The target is an HTH merR-type domain-containing protein.

Target sequence: MSSQTYSISDLSRELDITTRAIRFYEEQGLLSPERRGLERIYSARDKVSLKLILRGKRIGFSLAECRELIELYDPTGGNTKQLNSMLAKIAERRAQLEQQLLDIQQMQLELDTAEERCQQALAATLNKQNNNGH

Starting minibinder sequence: MIKKFTKKREELIKEIRKLLKEIEKKSSIDDIKHFNFAFQLVPDFDGDESFLKDIEEALKELLKKLNQ

All structures described here, and every gain, loss or absence of change in binding, are computed rather than measured.

Relative to the starting minibinder, which serves as the reference, N36F+E57Y greatly reduces predicted binding. In the reference, Asn36 on binder helix 2 lies against target Tyr73 and hydrogen-bonds to target Gln82, while Glu57 on helix 3 contacts target Gln4. The new design cannot be placed reliably on the target. Either aromatic ring may be too bulky for its site, but their effects cannot be separated, and neither is kept.

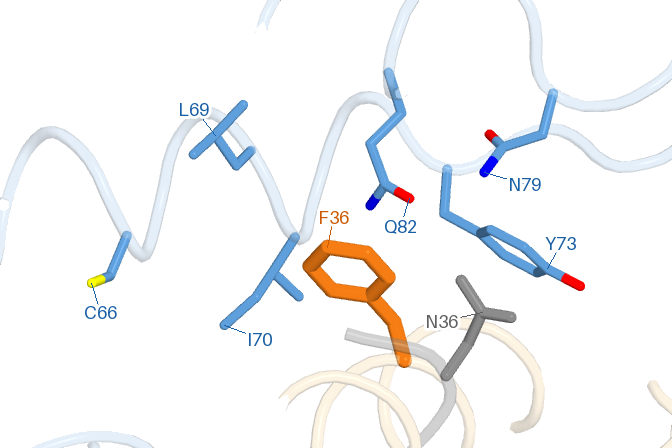
N36F overlaid on the reference pose near target Ile70, Tyr73 and Gln82, with the old side chain in gray, the new one in orange and target residues in blue. In every panel, a dashed line is a polar contact in that particular model; the text goes by what most predictions agree on, which may be fewer bonds.

K3I+H34F+N36G is predicted to boost binding and becomes the reference. On binder helix 2, His34 contacts only target Arg45, whereas Phe34 also reaches Val48, Ser49 and Leu52 along the same target helix. Gly36 gives up the hydrogen bond to target Gln82 and only grazes Tyr73, and binder position 3 makes no stable contact in either form. Nearby packing shifts, and binder Lys33 gains a hydrogen bond to the backbone of target Glu71. Broader hydrophobic contact by Phe34 is a plausible source of the gain, although it is not tested alone.

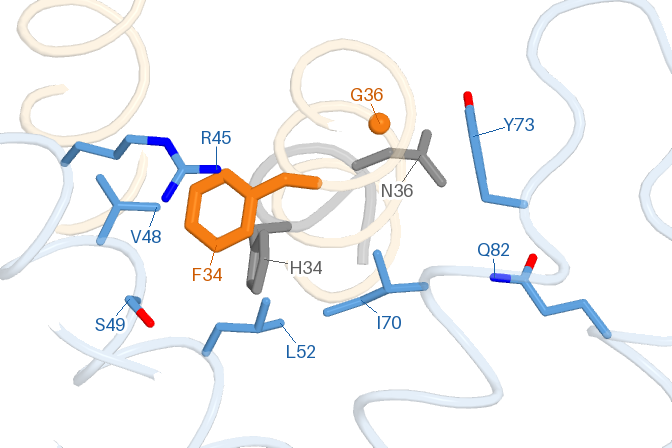
H34F and N36G with target Arg45, Val48, Ser49, Leu52, Tyr73 and Gln82.

With I32L+F34G+E57R, the modelled interface deteriorates sharply, and the design is dropped. In the reference, binder Ile32 rests on target Pro75, Phe34 covers the target helix from Arg45 to Leu52, and Glu57 meets target Gln4 and Ala44. No dependable complex emerges after the replacements. Glycine removes the whole ring at position 34 and may loosen the helix, though the altered branching at 32 and charge reversal at 57 could also contribute.

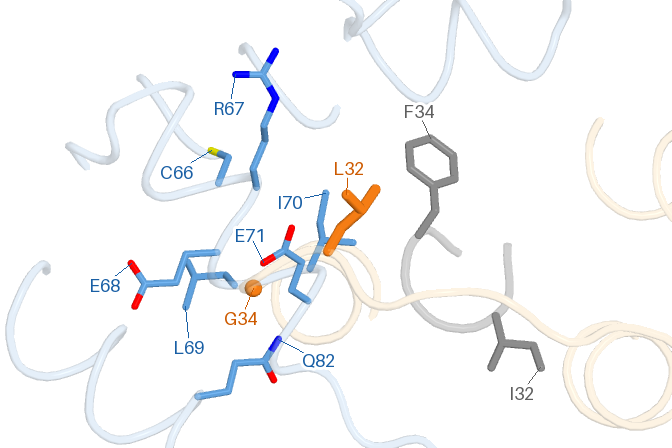
F34G and I32L overlaid on the reference pose, with target Cys66 through Glu71 and Gln82.

Predicted binding is strongly reduced by D31G+E61L, so the reference stands. Asp31 on binder helix 2 forms a salt bridge with target Arg45, while Glu61 on helix 3 only skims target Gln4 and Ala44. The new design has no well-defined binding mode. Glycine cannot form that salt bridge and favors helices poorly, which may explain the loss, but an effect of the leucine cannot be excluded.

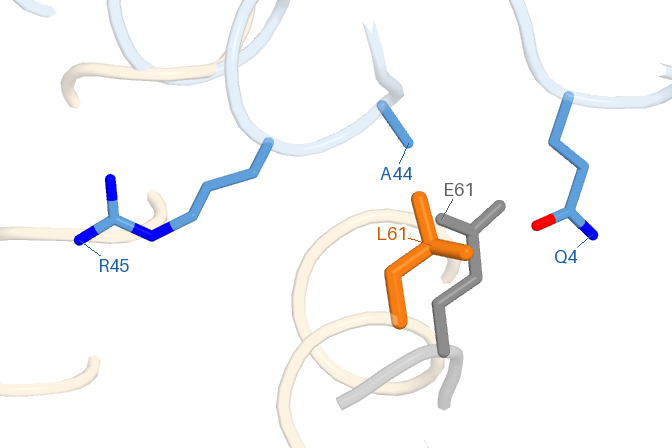
E61L overlaid on the reference pose beside target Gln4, Ala44 and Arg45.

D31S+S50P+F51Y is predicted to diminish binding severely and is discarded. The replacements affect the salt bridge from binder Asp31 to target Arg45, the hydrogen bond from binder Ser50 to target Lys51, and the packing of binder Phe51 against target Val48, Lys51 and Arg55. The resulting placement is too uncertain to assign new contacts. Loss of the charge, distortion of helix 3 by proline and a poorly accommodated tyrosine hydroxyl are all possible causes.

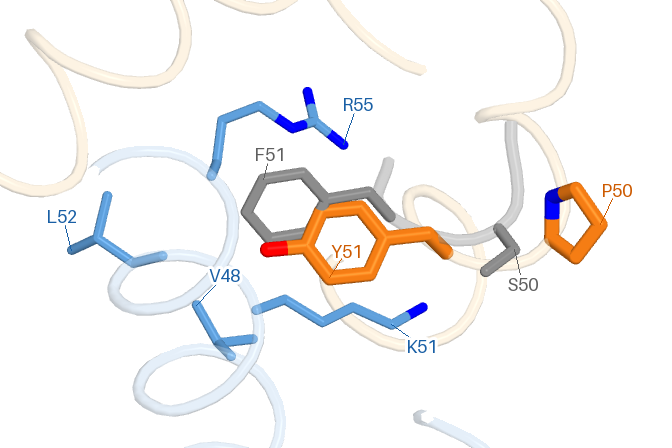
F51Y and S50P overlaid on the reference pose, with target Val48, Lys51, Leu52 and Arg55.

F51E leaves predicted binding essentially unchanged. The binder's ring no longer lies across target Val48, Lys51 and Arg55, and the glutamate instead forms a salt bridge with that arginine. This part of the target offers both nonpolar surface and positive charge, so the ion pair may compensate for the lost packing. The reference keeps Phe51.

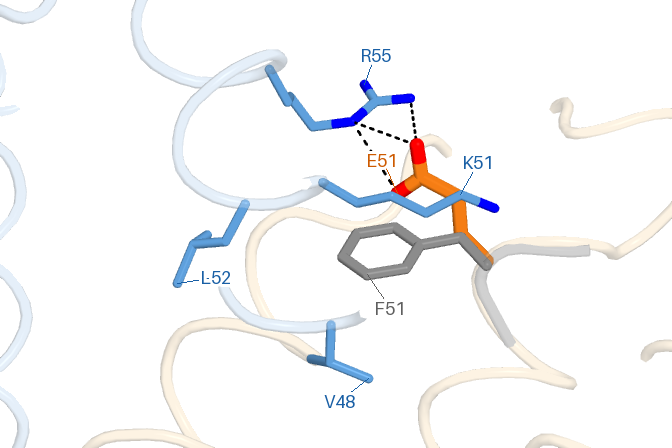
F51E among target Val48, Lys51, Leu52 and Arg55.

For K33M+D54Q, predicted binding is greatly reduced, and neither replacement is retained. Binder Lys33 lies against target Ile70, Glu71 and Tyr73 and hydrogen-bonds to the Glu71 backbone. Asp54 on binder helix 3 forms salt bridges with target Lys47 and Lys51. With both charges removed, no trustworthy complex is obtained. Methionine keeps a long side chain but lacks the lysine's hydrogen-bonding amine, which may matter here, although the glutamine could share responsibility.

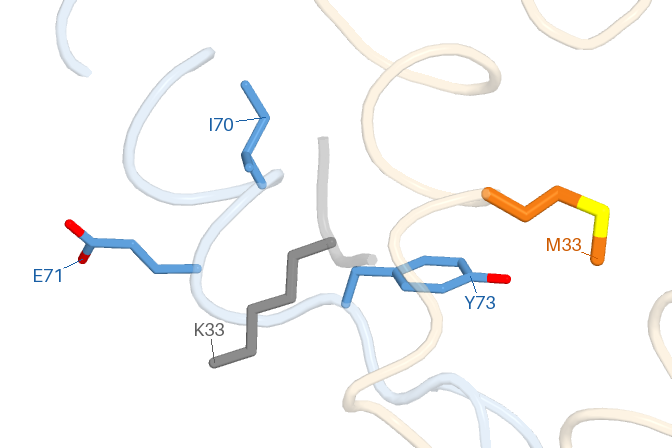
K33M overlaid on the reference pose next to target Ile70, Glu71 and Tyr73.

With D54S alone, predicted binding stays about the same, and Asp54 remains in the reference. Serine loses the salt bridges to target Lys47 and Lys51, but still touches Lys51, hydrogen-bonds to it, and removes a negative charge from the vicinity of target Glu14. Among other adjustments, binder Glu57 gains a hydrogen bond to target Tyr6. These changes appear to balance, suggesting that lost charge at position 54 does not by itself explain the result of K33M+D54Q.

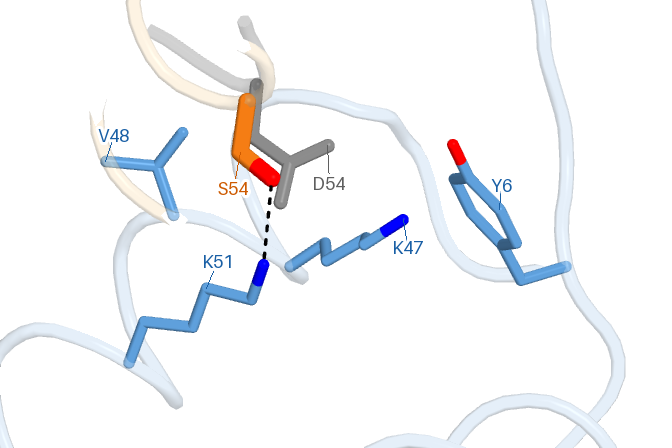
D54S with target Tyr6, Lys47, Val48 and Lys51.

F35Y+D44M improves the modelled interface, and both replacements are carried into the new reference. Binder position 35 only brushes target Arg45 with either ring. At the end of binder helix 2, Asp44 has no lasting partner, whereas Met44 reaches target Met86. Binder Phe45 also gains contact with target Ile59, and binder Asp54 settles against target Lys51. A flexible nonpolar chain plausibly suits Met86 better than a carboxylate does, but the gain can be assigned only to the pair.

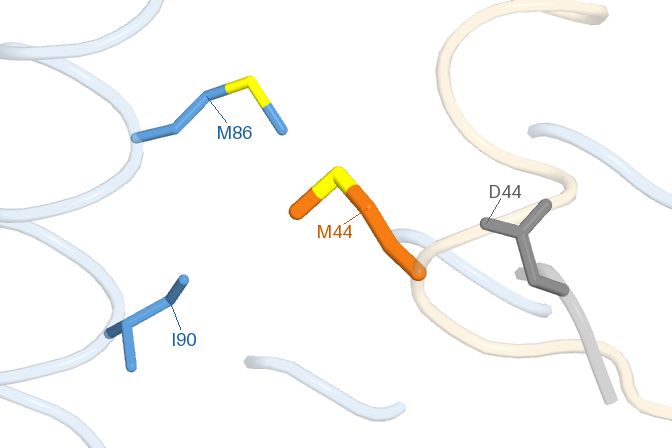
D44M near target Met86 and Ile90, with the earlier binder overlaid on the new pose.

Q40R is predicted to diminish binding and is not adopted. Gln40 on binder helix 2 sits against target Tyr73 and hydrogen-bonds to Gln82. Arginine preserves a hydrogen bond to Gln82 but leaves the tyrosine for target Asn79 and Leu83. The shorter, neutral amide therefore seems the better fit, perhaps because it combines the polar contact with packing against the aromatic ring.

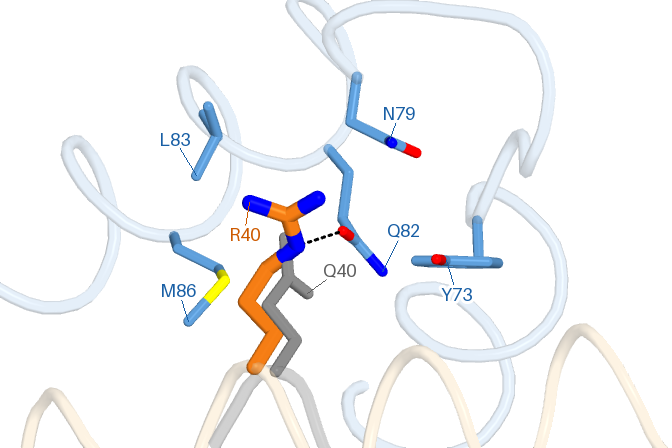
Q40R with target Tyr73, Asn79, Gln82 and Leu83.

Predicted binding is practically unaltered by D30E. Asp30 on binder helix 2 lies close to the similarly charged target Glu71, while Glu30 makes no persistent contact. Relieving this apparent repulsion brings no clear benefit, possibly because it is weak at the edge of the interface. The reference retains Asp30.

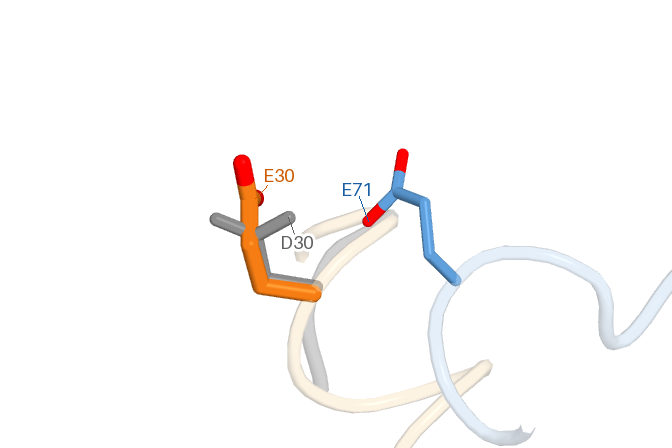
D30E and target Glu71.

With F34M+A38L, the modelled interface deteriorates severely, leaving the reference in place. Binder Phe34 covers target Arg45, Val48 and Ser49, and Ala38, one helical turn along, lightly touches target Val48 and Leu52. Contacts in the new design cannot be established with confidence. Methionine may be a poor substitute for the flat ring, or leucine may crowd a space that suits alanine, and this design does not distinguish the two.

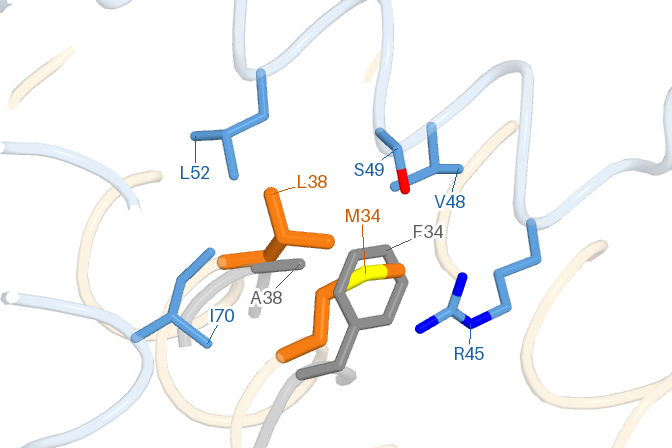
F34M and A38L with target Arg45, Val48, Ser49, Leu52 and Ile70.

L41M improves predicted binding and gives the new reference. Leu41 on binder helix 2 makes only marginal contact with target Leu52 and Met86, whereas methionine fits against both. Binder Lys33 meanwhile loses its contact with target Tyr73. Because the replacement is made alone, the gain belongs to it. The likely reason is that a longer, unbranched side chain can adapt to a hydrophobic surface shared between target helices.

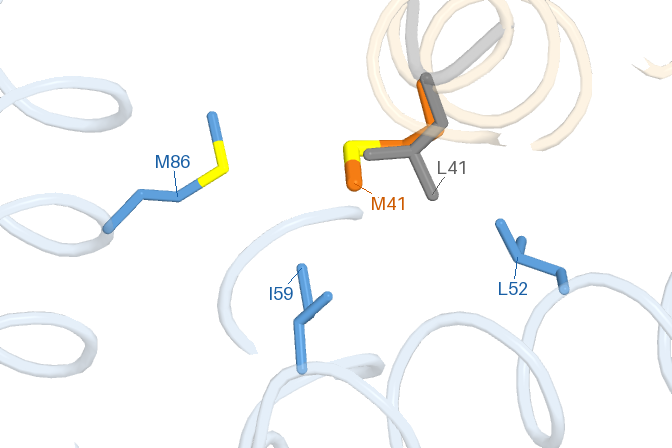
L41M with target Leu52, Ile59 and Met86.

E24R has no appreciable effect on predicted binding and is not carried forward. Glu24 on binder helix 1 scarcely reaches Pro75 in a target loop, while arginine lies against the proline and hydrogen-bonds to its backbone. Elsewhere, binder Met44 loses contact with target Met86. The two changes may offset each other, or the new peripheral contact may simply be worth little.

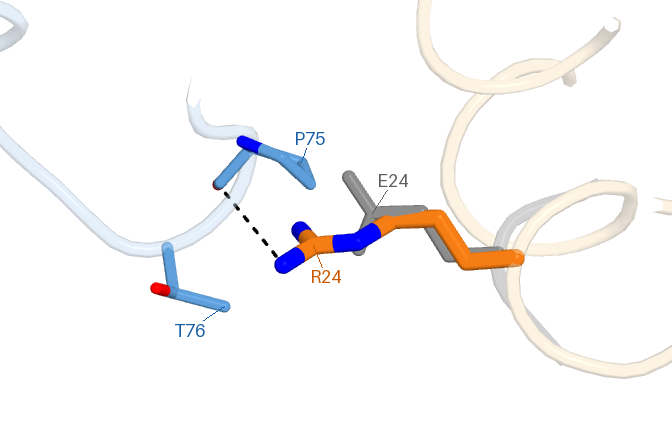
E24R beside target Pro75 and Thr76.

The design F34Y+F45Y+F51K shows a large reduction in predicted binding and is set aside. In the reference, binder Phe34 meets target Arg45, Val48 and Ser49; Phe45, in a binder loop, meets target Leu52 and Arg55; and binder Phe51 meets target Val48, Lys51 and Leu52. No reliable arrangement is found once all three become more polar. The added hydroxyls may be costly to bury, and lysine, unlike the glutamate tolerated earlier at position 51, may be repelled by target Lys51 and Arg55.

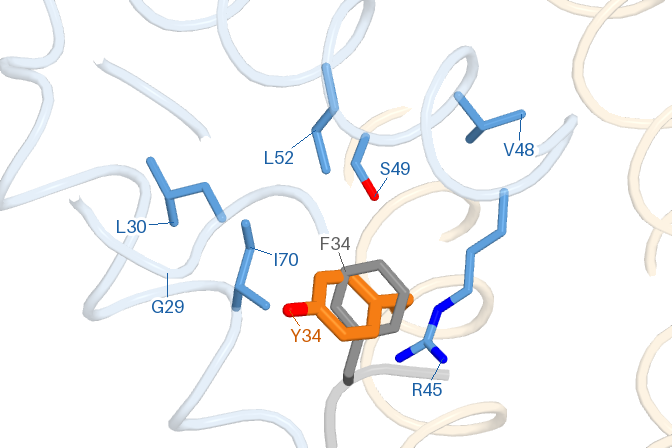
F34Y with target Gly29, Leu30, Arg45, Val48, Ser49 and Leu52.

K33I+M44R+S50N is predicted to diminish binding greatly, and the reference is retained. There, binder Lys33 engages target Glu71 through packing, a salt bridge and a hydrogen bond to its backbone, Met44 contacts target Met86, and Ser50 hydrogen-bonds to target Lys51. The position of the altered binder is unresolved. Isoleucine cannot supply the lysine's polar contacts, arginine brings charge to a nonpolar partner, and asparagine changes the hydrogen-bond geometry, so any of them could contribute.

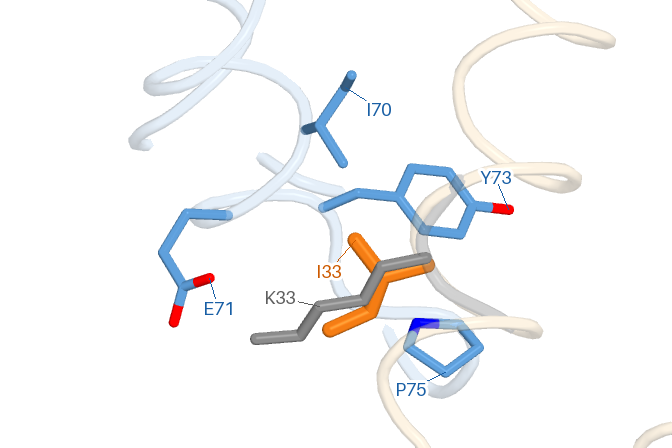
K33I overlaid on the reference pose, with target Ile70, Glu71, Tyr73 and Pro75.

Predicted binding is reduced by F37V, which is not kept. Phe37, in the middle of binder helix 2, rests against target Leu52, Leu69 and Ile70. Valine touches the same residues and adds target Tyr73, and binder Lys33, Phe34 and Met41 also gain contacts. The contacts alone therefore do not explain the loss. The smaller side chain may fill this hydrophobic site less completely.

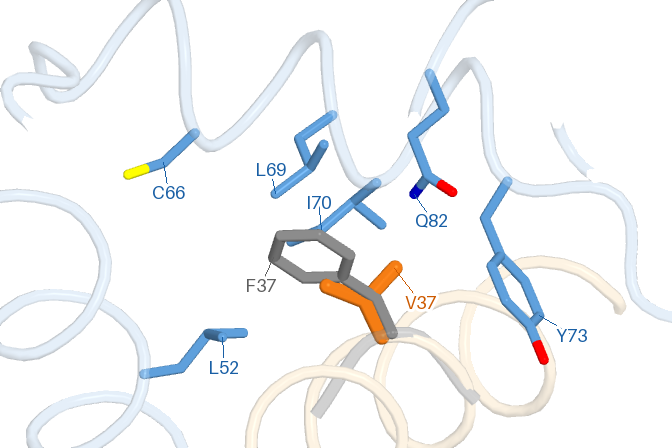
F37V among target Leu52, Leu69, Ile70 and Tyr73.

The best design overall is K3I+H34F+F35Y+N36G+L41M+D44M. Its predicted binding is greatly improved over that of the starting minibinder, and its interface is modelled with confidence.

Final minibinder sequence: MIIKFTKKREELIKEIRKLLKEIEKKSSIDDIKFYGFAFQMVPMFDGDESFLKDIEEALKELLKKLNQ

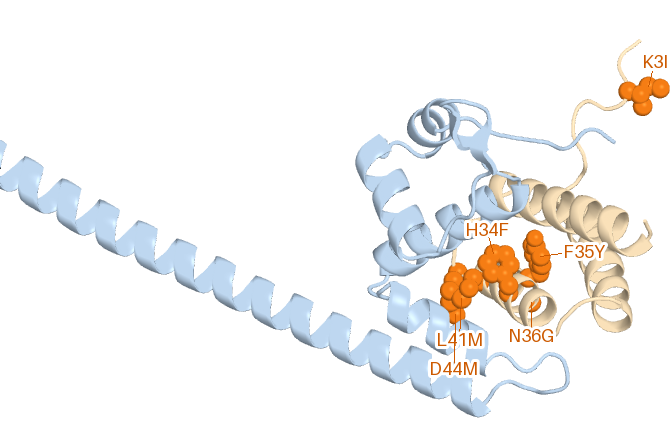
The whole final complex, with the target in pale blue, the binder in pale orange and side chains that differ from the start as orange spheres.

For this target, the predictions favor large hydrophobic side chains along binder helix 2: phenylalanine at 34 against target Arg45, Val48 and Ser49, phenylalanine at 37 against target Leu52, Leu69 and Ile70, and methionines at 41 and 44 toward target Met86. Single replacements support the choices at 37 and 41, while those at 34 and 44 rest on combined changes. Binder Phe45, Phe51 and Ile55 extend the nonpolar surface over target Val48 and Leu52.

Around this core, the models favor a binder lysine at 33 for target Glu71 and glutamine at 40 for target Tyr73 and Gln82. Acidic or small polar residues at binder positions 48, 50 and 54 suit the target's basic Lys47, Lys51 and Arg55. This region allows some exchange, since glutamate at binder position 51 and serine at 54 are each tolerated, and the peripheral replacements at 24 and 30 make little difference.

The predictions argue against valine at binder position 37 and arginine at 40. More tentatively, because the evidence comes from combined replacements, they also disfavor removing binder Asp31 or Lys33, replacing Phe34, adding bulk at 36 or 38, placing proline at 50, and introducing positive charge at 44 or 51.